A helical surface that mixes oily and charged side chains poses a chemical problem: a binder must cover the nonpolar atoms without leaving charges stripped of water and short of partners. Here that surface belongs to a tetratricopeptide repeat-containing protein from Micromonospora haikouensis, possibly a single domain of it, and the binder is a nanobody. Every structure and outcome below comes from computer prediction, and nothing is measured in an assay.

Target sequence: MYLNRTLRLVPTTKVRDRATYVIRRASAQAQLGEADHAASLLAEAIPLIREAPSERNLRRVVRARQRLPFTKIDPRARALDAQLATLGA

Starting nanobody: EVQLVESGGGLVQPGGSLRLSCAASGGISETDTIGWFRQAPGKEREFVAAILWGLGATAYADSVKGRFTISADNSKNTAYLQMNSLKPEDTAVYYCAKRRLFTPADWGQGTLVTVSS

Computed backbone of the complex, before any changes:
């Protein structure tokens, strides 16, 4: 019964692993041409990277985002990019 | 150590334009963020704009959106801040900063921008 890790108690290593998983899924979706799903997964990863920062995960996010074929005016791309640009701020 | 050198500041009339440069001597990695910050007399330093180097993703403070544009020239390890439609409220010392996630930022010495008749 105590496998229930409340969000308030999740260890940093688990959050980092979750971020890695989500980003890798985003990359796979981008390669399959599923750009909307990939963008949604990247947006899910951003708060995880803020909580458990990892330079490797940041590089993965950058690479995955670069594969997305959004125009620069797409609202989803703009919102995601603004968050990425301020991650360390 | 990394050195950041700001240039391009000066005196300009309201409605005018200036372009600031931030040259980084130690190189810039794809996960570095280059940011512009400003500090007016008697005020705290505030965020102006940032660019995530490898992706080119940008963010802006609300007070400068539509007027300022941050850009990068990878071949020169230089970030630019194009400031258009300048207002007296934009008067400040502008600082360039380079930051990798979780590390202390490297800061430049600042360049003064004065917007005044």
């Amino acid at each position: 019964m105590y496998l229930n890790r409340t969000l308030r108690l999740v260890p940093t290593t688990k959050v980092r692993d979750r971020a890695t998983y989500v980003i890798r899924r985003a990359s796979a979706q981008a390669q399959l041409g599923e750009a909307d799903h990939a963008a949604s997964l990247l947006a899910e990863a951003i708060p995880l990277i803020r909580e458990a920062p990892s330079e490797r995960n940041l590089r993965r996010v950058v690479r995955a985002r670069q594969r997305l074929p959004f125009t620069k005016i797409d609202p989803r791309a703009r919102a995601l990019d603004a968050q990425l640009a301020t991650l360390g701020a | 150590e990394v050195q950041l050198v700001e240039s391009g500041g000066g005196l300009v009339q309201p409605g005018g334009s200036l372009r600031l440069s931030c040259a980084a001597s130690g190189g810039i990695s794809e996960t570095d963020t280059i940011g512009w910050f400003r500090q007016a007399p008697g005020k705290e330093r505030e965020f102006v704009a940032a660019i995530l180097w490898g992706l080119g993703a940008t963010a802006y403070a609300d007070s400068v959106k539509g007027r300022f544009t941050i850009s990068a020239d990878n071949s020169k390890n230089t970030a630019y801040l194009q400031m258009n439609s300048l207002k007296p409220e934009d008067t400040a010392v502008y600082y360039c900063a380079k930051r990798r996630l979780f590390t202390p930022a490297d800061w430049g010495q600042g360049t003064l921008v004065t917007v005044s008749s």

Residues are numbered sequentially along each chain, without an antibody numbering scheme. Each round edits the best design so far, initially the starting nanobody, and is compared with it.

What happens when L52F in CDR2 is combined with L101F in CDR3? Predicted affinity decreases. The binder's Leu52 originally rests on the target's Leu84, while its Leu101 lies against the target's Pro53, Leu58 and Leu87. Phenylalanine is also nonpolar, but larger and flatter. The edited nanobody cannot be placed reliably, and this round alone cannot say which ring is responsible.

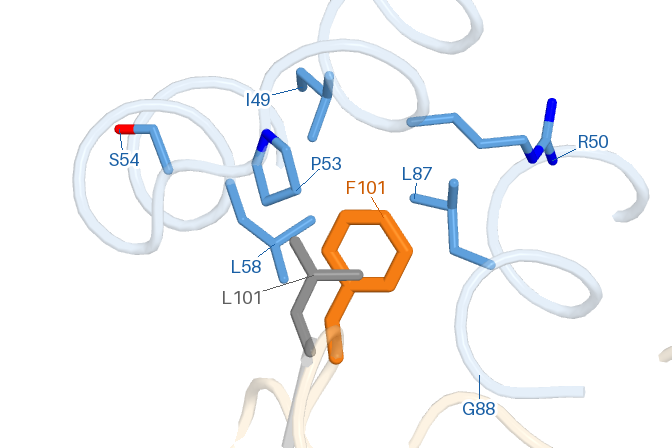
L101F near the target's Pro53, Leu58 and Leu87, with the old side chain gray, the new one orange and target residues blue. These views use one predicted model apiece and draw its polar contacts as dashes; the text counts only contacts that most of the models share.

How do the neighboring CDR2 edits A57V and T58M fare? The modelled interaction gets weaker. Before the edits, the binder's Ala57 sits against the target's Asp81, and its Thr58 only grazes the target's Asp81, Ala82 and Ala85. Both replacements add bulk, which may crowd this helix, but there is no trustworthy pose to confirm it.

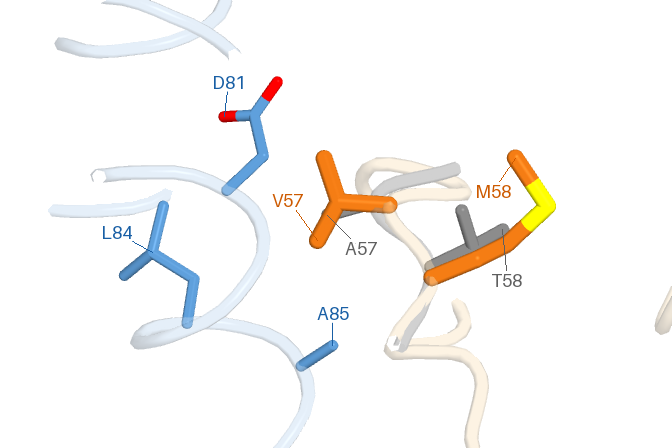
A57V and T58M beside the target's Asp81, Leu84 and Ala85.

What follows from pairing T31S in CDR1 with F102L in CDR3? Predicted affinity is lower. The binder's Thr31 hydrogen-bonds to the target's Glu55 and leans on its Leu58 and Arg59, while the binder's Phe102 covers the target's Pro53. Serine keeps the hydroxyl but lacks the methyl, and leucine gives up the ring. Lost nonpolar surface is a plausible cause, though the new arrangement is uncertain.

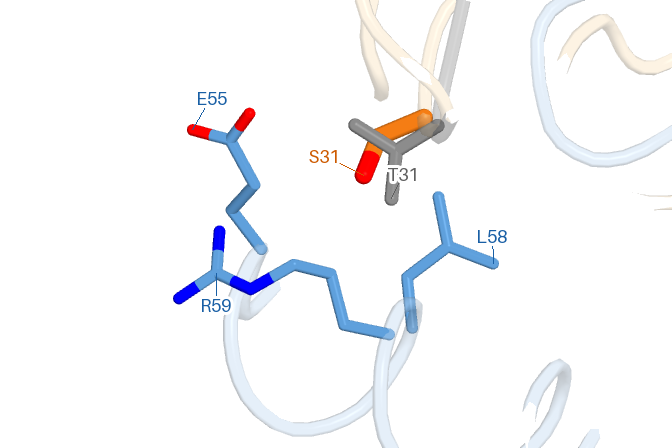
T31S with the target's Glu55, Leu58 and Arg59.

What does A50M do at the start of CDR2? The modelled interface deteriorates. The binder's Ala50 has only a glancing contact with the target's Ala85. Methionine yields no dependable pose, so perhaps the gap is too small for a long side chain.

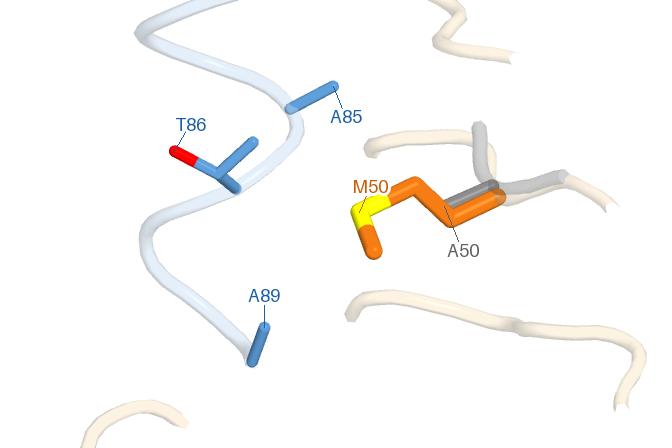
A50M near the target's Ala85, Thr86 and Ala89.

How does the nanobody respond to L52I in CDR2? Predicted affinity decreases. Isoleucine has the same atoms as the leucine that meets the target's Leu84, but it branches closer to the backbone. The complex is no longer predicted with confidence, which suggests that shape matters here as well as oiliness.

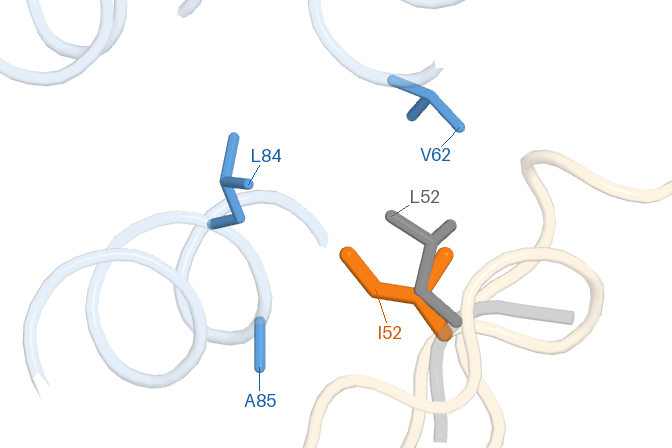
L52I among the target's Val62, Leu84 and Ala85.

What comes of L55P in CDR2 together with L101R in CDR3? Predicted affinity is about the same, so the starting nanobody remains the best design so far. The binder's Pro55 keeps leucine's contacts with the target's Arg65 and Gln66 and adds Val62. Its Arg101 leaves the nonpolar patch for a salt bridge with the target's Glu55, while its Arg100 loses that same bridge. The binder's Glu30 also settles against the target's Val62 and Arg63. Gains and losses seem to cancel, with one arginine standing in for another.

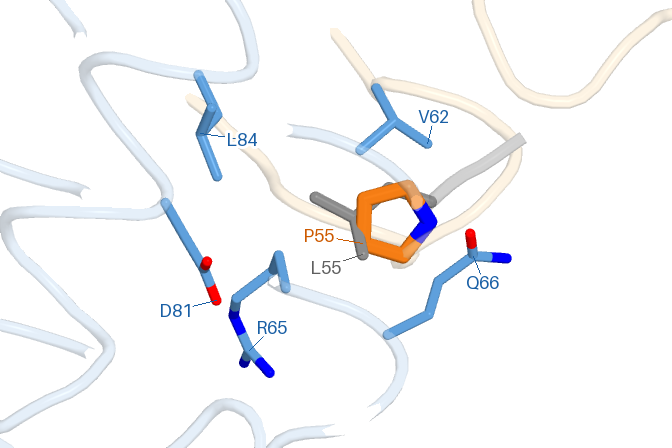
L55P facing the target's Val62, Arg65 and Gln66.

What is the effect of E30F in CDR1? The modelled interaction holds roughly steady, and the edit is not kept. The binder's Glu30 forms a salt bridge with the target's Arg63, whereas Phe30 rests on the target's Val62. Elsewhere, the binder's Leu55 and Phe102 pick up the target's Val62 and Arg50 respectively, and its Arg100 loses the bridge to the target's Glu55. Added packing apparently offsets the lost charge pairs.

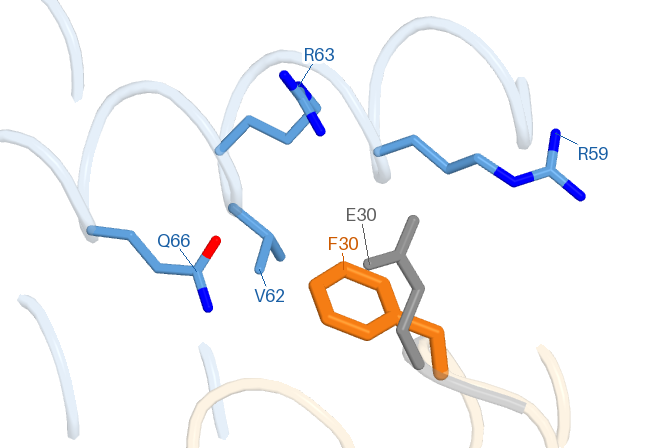
E30F beside the target's Arg59, Val62 and Arg63.

Where does A57S in CDR2 leave the design? Predicted affinity is lower. The binder's Ser57 still touches the target's Asp81 and also reaches Ala85, but the binder's Ala59 comes away from the target's Ala82. No hydrogen bond appears for the new hydroxyl, so it may be shedding water without compensation.

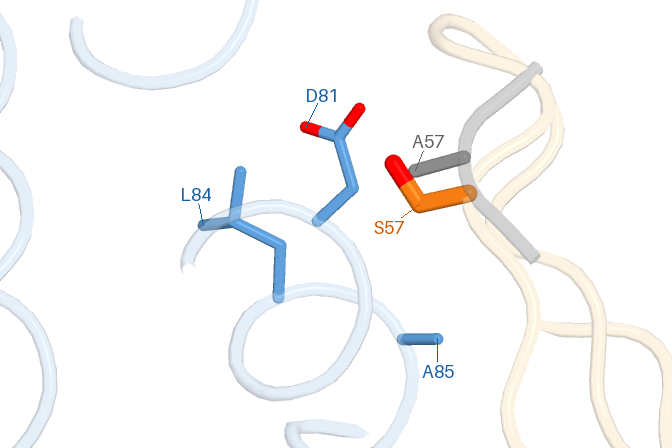
A57S next to the target's Asp81 and Ala85.

What does the CDR3 edit L101F do by itself? Predicted affinity is essentially unchanged, and leucine stays. The ring keeps the target's Pro53 and Leu87, gives up Leu58 and reaches Ile49 and Arg50, evidently an even trade. Since this edit is tolerated alone, L52F becomes the likelier cause of the first round's decline.

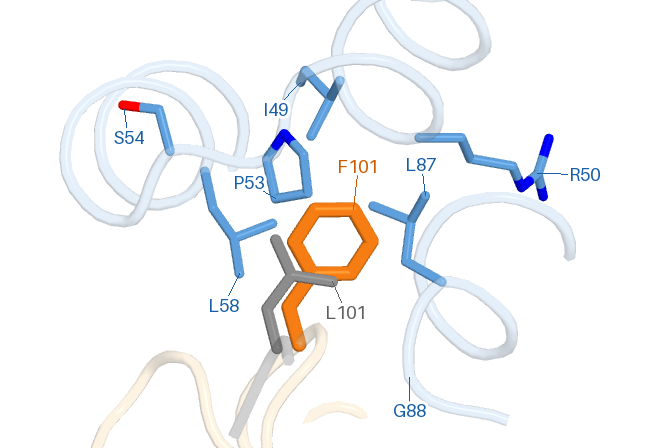
L101F with the target's Ile49, Arg50, Pro53 and Leu87.

How do G56R and A59L, both in CDR2, affect the complex? The modelled interface improves, and this becomes the best design so far. The binder's position 56 has no consistent target contact as glycine or arginine. At its position 59, alanine touches the target's Ala82, while the longer leucine lies on Thr86. The binder's Leu55 also gains the target's Val62, although its Arg99 stops packing against the target's Gly88. Leucine meeting threonine's methyl group is an appealing explanation, but neither edit is tested alone.

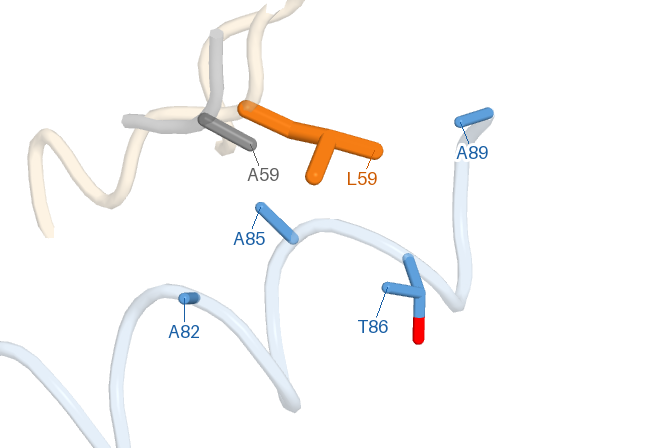
A59L near the target's Ala82, Ala85 and Thr86.

What happens with T31A in CDR1 and F102L in CDR3? The modelled interaction gets weaker. The binder's Ala31 retains the target's Leu58, but loses threonine's hydrogen bond to Glu55 and its contact with Arg59. The binder's Leu102 no longer covers the target's Pro53 and merely brushes Arg50. Both smaller side chains give up contacts, so either could account for the decline.

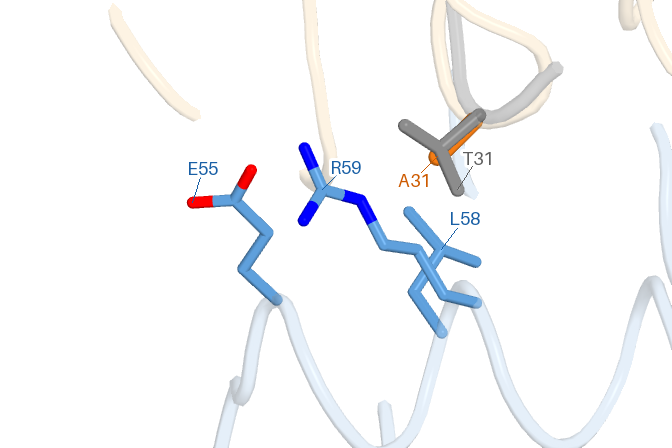
T31A facing the target's Glu55, Leu58 and Arg59.

What results from G54I in CDR2 alongside L101F in CDR3? Predicted affinity decreases. The backbone of the binder's Gly54 hydrogen-bonds to the target's Gln66, whereas Ile54 only presses against that residue. The binder's Phe101 trades the target's Leu58 for Arg50 and Leu87, and its Glu30 gains the target's Arg59. L101F is neutral in the starting nanobody, so suspicion falls on G54I: glycine may allow a backbone shape that isoleucine resists.

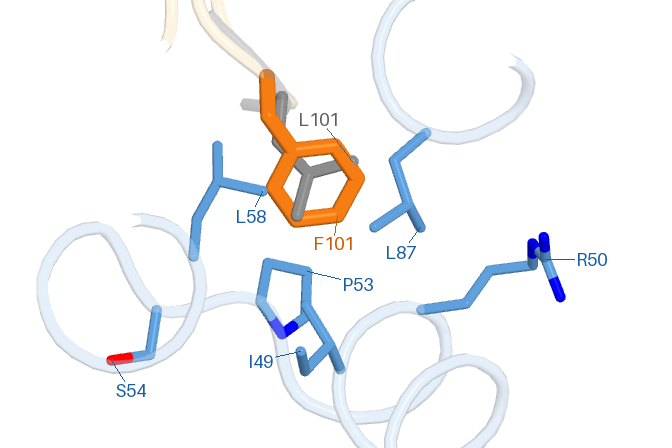
L101F among the target's Ile49, Arg50, Pro53 and Leu87.

How does A57K in CDR2 turn out? Predicted affinity falls sharply. The binder's Ala57 touches the target's Asp81, so a lysine might seem a natural charge partner, yet no credible pose emerges. Taken with the serine and valine results, this suggests a close fit that suits a small nonpolar side chain.

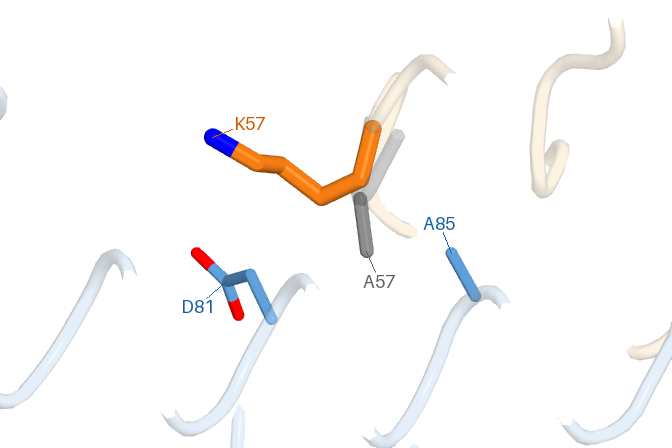
A57K beside the target's Asp81 and Ala85.

What does T31I in CDR1 bring? The modelled interaction gets much stronger, making this the best design so far. The binder's Ile31 gives up threonine's hydrogen bond and instead lies against the target's Glu55, as well as Leu58 and Arg59. Glutamate and arginine have hydrocarbon stems beneath their charged tips, and with leucine these can form an oily cradle. Filling it seems worth more than the hydrogen bond, which also fits the weaker predictions for the pairs containing serine or alanine here.

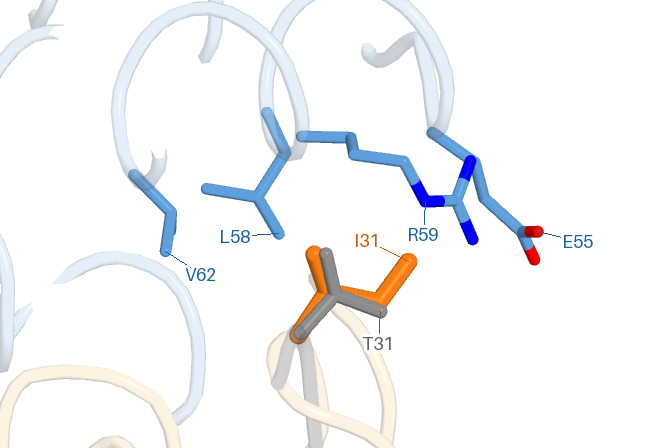
T31I with the target's Glu55, Leu58, Arg59 and Val62.

How does the design take L59Q in CDR2? The modelled interface deteriorates. Where the binder's Leu59 rests on the target's Thr86, glutamine only skims Ala85, Thr86 and Ala89. The nanobody's framework residue Phe47 also loses the target's Ala89. A polar amide probably has little to gain among these methyl groups.

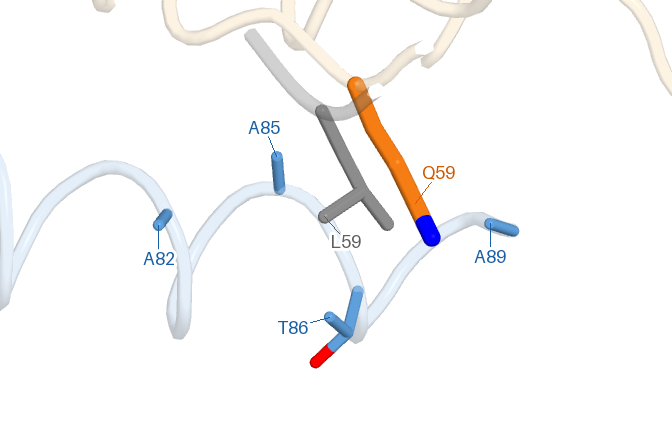
L59Q near the target's Ala85, Thr86 and Ala89.

What do the adjacent CDR3 edits R100Y and L101I produce? Predicted affinity is lower. The binder's Tyr100 replaces arginine's salt bridge to the target's Glu55 with a hydrogen bond, and packs against Glu55 and Leu58. The binder's Ile101 keeps the target's Pro53 and Leu58 but loses Ser54. The missing charge pair may matter, although that bridge also vanishes with E30F at no net cost, and the isoleucine could contribute.

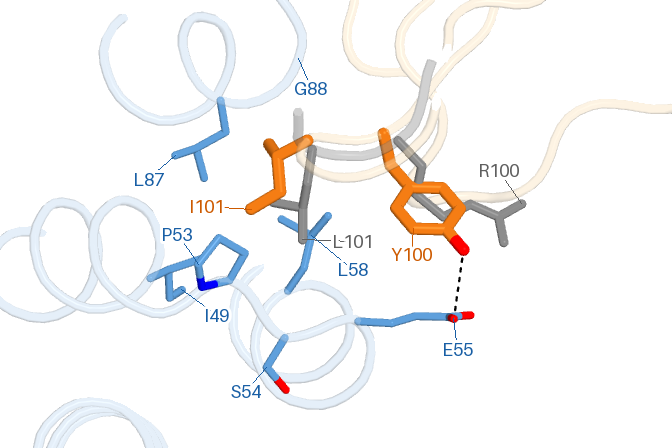
R100Y and L101I by the target's Pro53, Ser54, Glu55 and Leu58.

What is the result of L101A with T103G, both in CDR3? Predicted affinity increases, and the pair joins the best design so far. The binder's Leu101 covers the target's Pro53, Ser54 and Leu58, whereas Ala101 touches only Glu55. The binder's Phe102 leaves the target's Arg50 and gains Ile49, Ser54 and Leu58, while its Phe47 loses the target's Ala89. The binder's position 103 makes no lasting contact before or after. Alanine may clear room for the ring and glycine may let the loop adjust, but their shares cannot be separated.

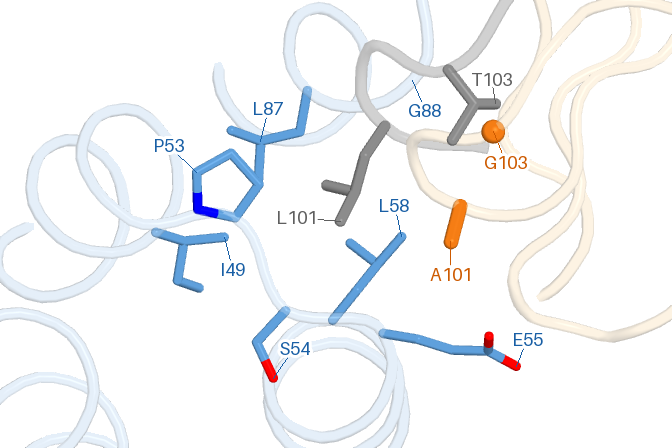
L101A and T103G near the target's Ile49, Pro53, Glu55 and Leu58.

What does L55Q do in CDR2? The modelled interaction gets far weaker. By now the binder's Leu55 nestles among the target's Val62, Arg65 and Leu84, and with glutamine the nanobody has no reliable placement. Proline is tolerated here in an earlier pair, so the need seems to be for nonpolar character more than for leucine itself.

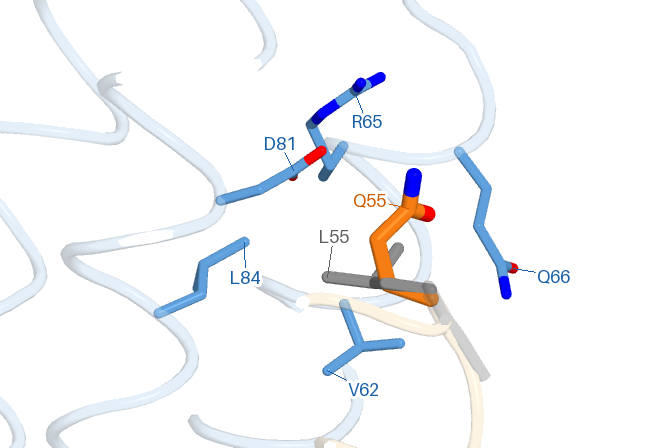
L55Q among the target's Val62, Arg65 and Leu84.

How does L59F in CDR2 compare? Predicted affinity is much lower. The binder's Phe59 leaves the target's Thr86 for Asp81, Ala82 and Ala85. The binder's Ala101 gains the target's Leu87, but its Thr33 and Leu55 lose the target's Gly88 and Leu84 respectively, and its Arg99 loses a hydrogen bond to the backbone of the target's Ala89. The rigid ring appears to shift the nanobody at the expense of contacts elsewhere.

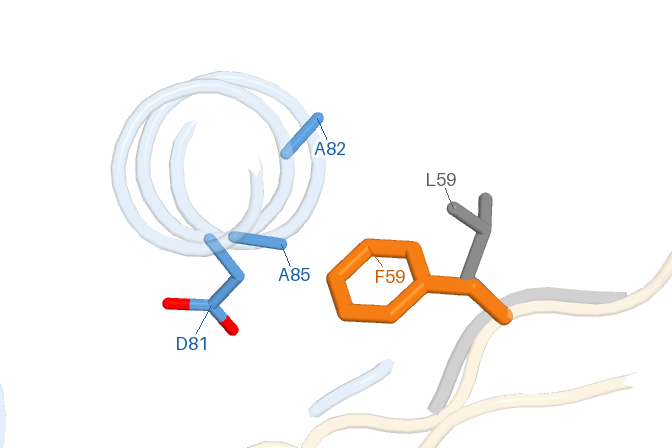
L59F by the target's Asp81, Ala82 and Ala85, with the old binder laid onto the new pose.

The best design overall carries T31I, G56R, A59L, L101A and T103G. Its predicted affinity is far higher than the starting nanobody's, and its interface is modelled with confidence.

Final nanobody: EVQLVESGGGLVQPGGSLRLSCAASGGISEIDTIGWFRQAPGKEREFVAAILWGLRATLYADSVKGRFTISADNSKNTAYLQMNSLKPEDTAVYYCAKRRAFGPADWGQGTLVTVSS

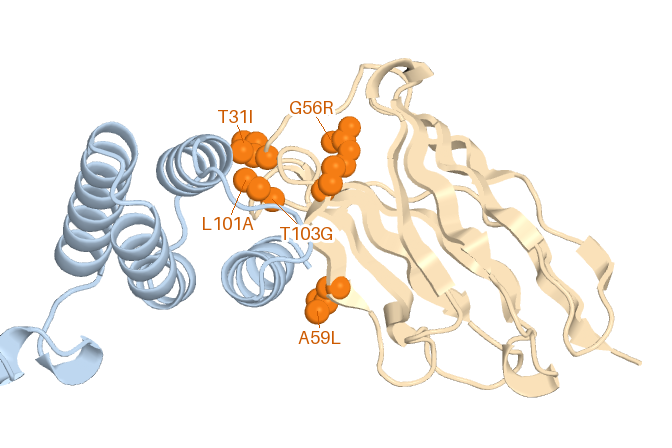
The whole final complex, with the target pale blue, the binder pale orange and side chains that differ from the start as orange spheres.

For this target, the predictions favor well-fitted nonpolar side chains, even beside charged residues. The clearest case is isoleucine at binder position 31, against the target's Glu55, Leu58 and Arg59. The binder's Phe102 spans the target's Ile49, Pro53, Ser54, Leu58 and Leu87, in a loop that does best with alanine at 101 and glycine at 103. In CDR2, leucines at 52 and 55 cover the target's Leu84 and Val62, leucine at 59 meets the target's Thr86, and alanine at 57 fits against the target's Asp81.

Polar links complete the modelled interface. The binder's Gly54 backbone bonds to the target's Gln66, and its Arg99 to the backbone of the target's Gly88 and Ala89. Its Arg100 pairs with the target's Glu55, despite the like charge of Arg59 nearby. Its Glu30 pairs with the target's Arg59 and Arg63, though phenylalanine does about as well there in the starting nanobody.

On the binder, the predictions argue against polar replacements at 55, 57 and 59, extra bulk at 50 and 57, a ring at 59 and isoleucine at 52. Less certainly, because these edits come in pairs, they also discourage a ring at 52, isoleucine at 54, tyrosine at 100 and smaller side chains at 31 and 102.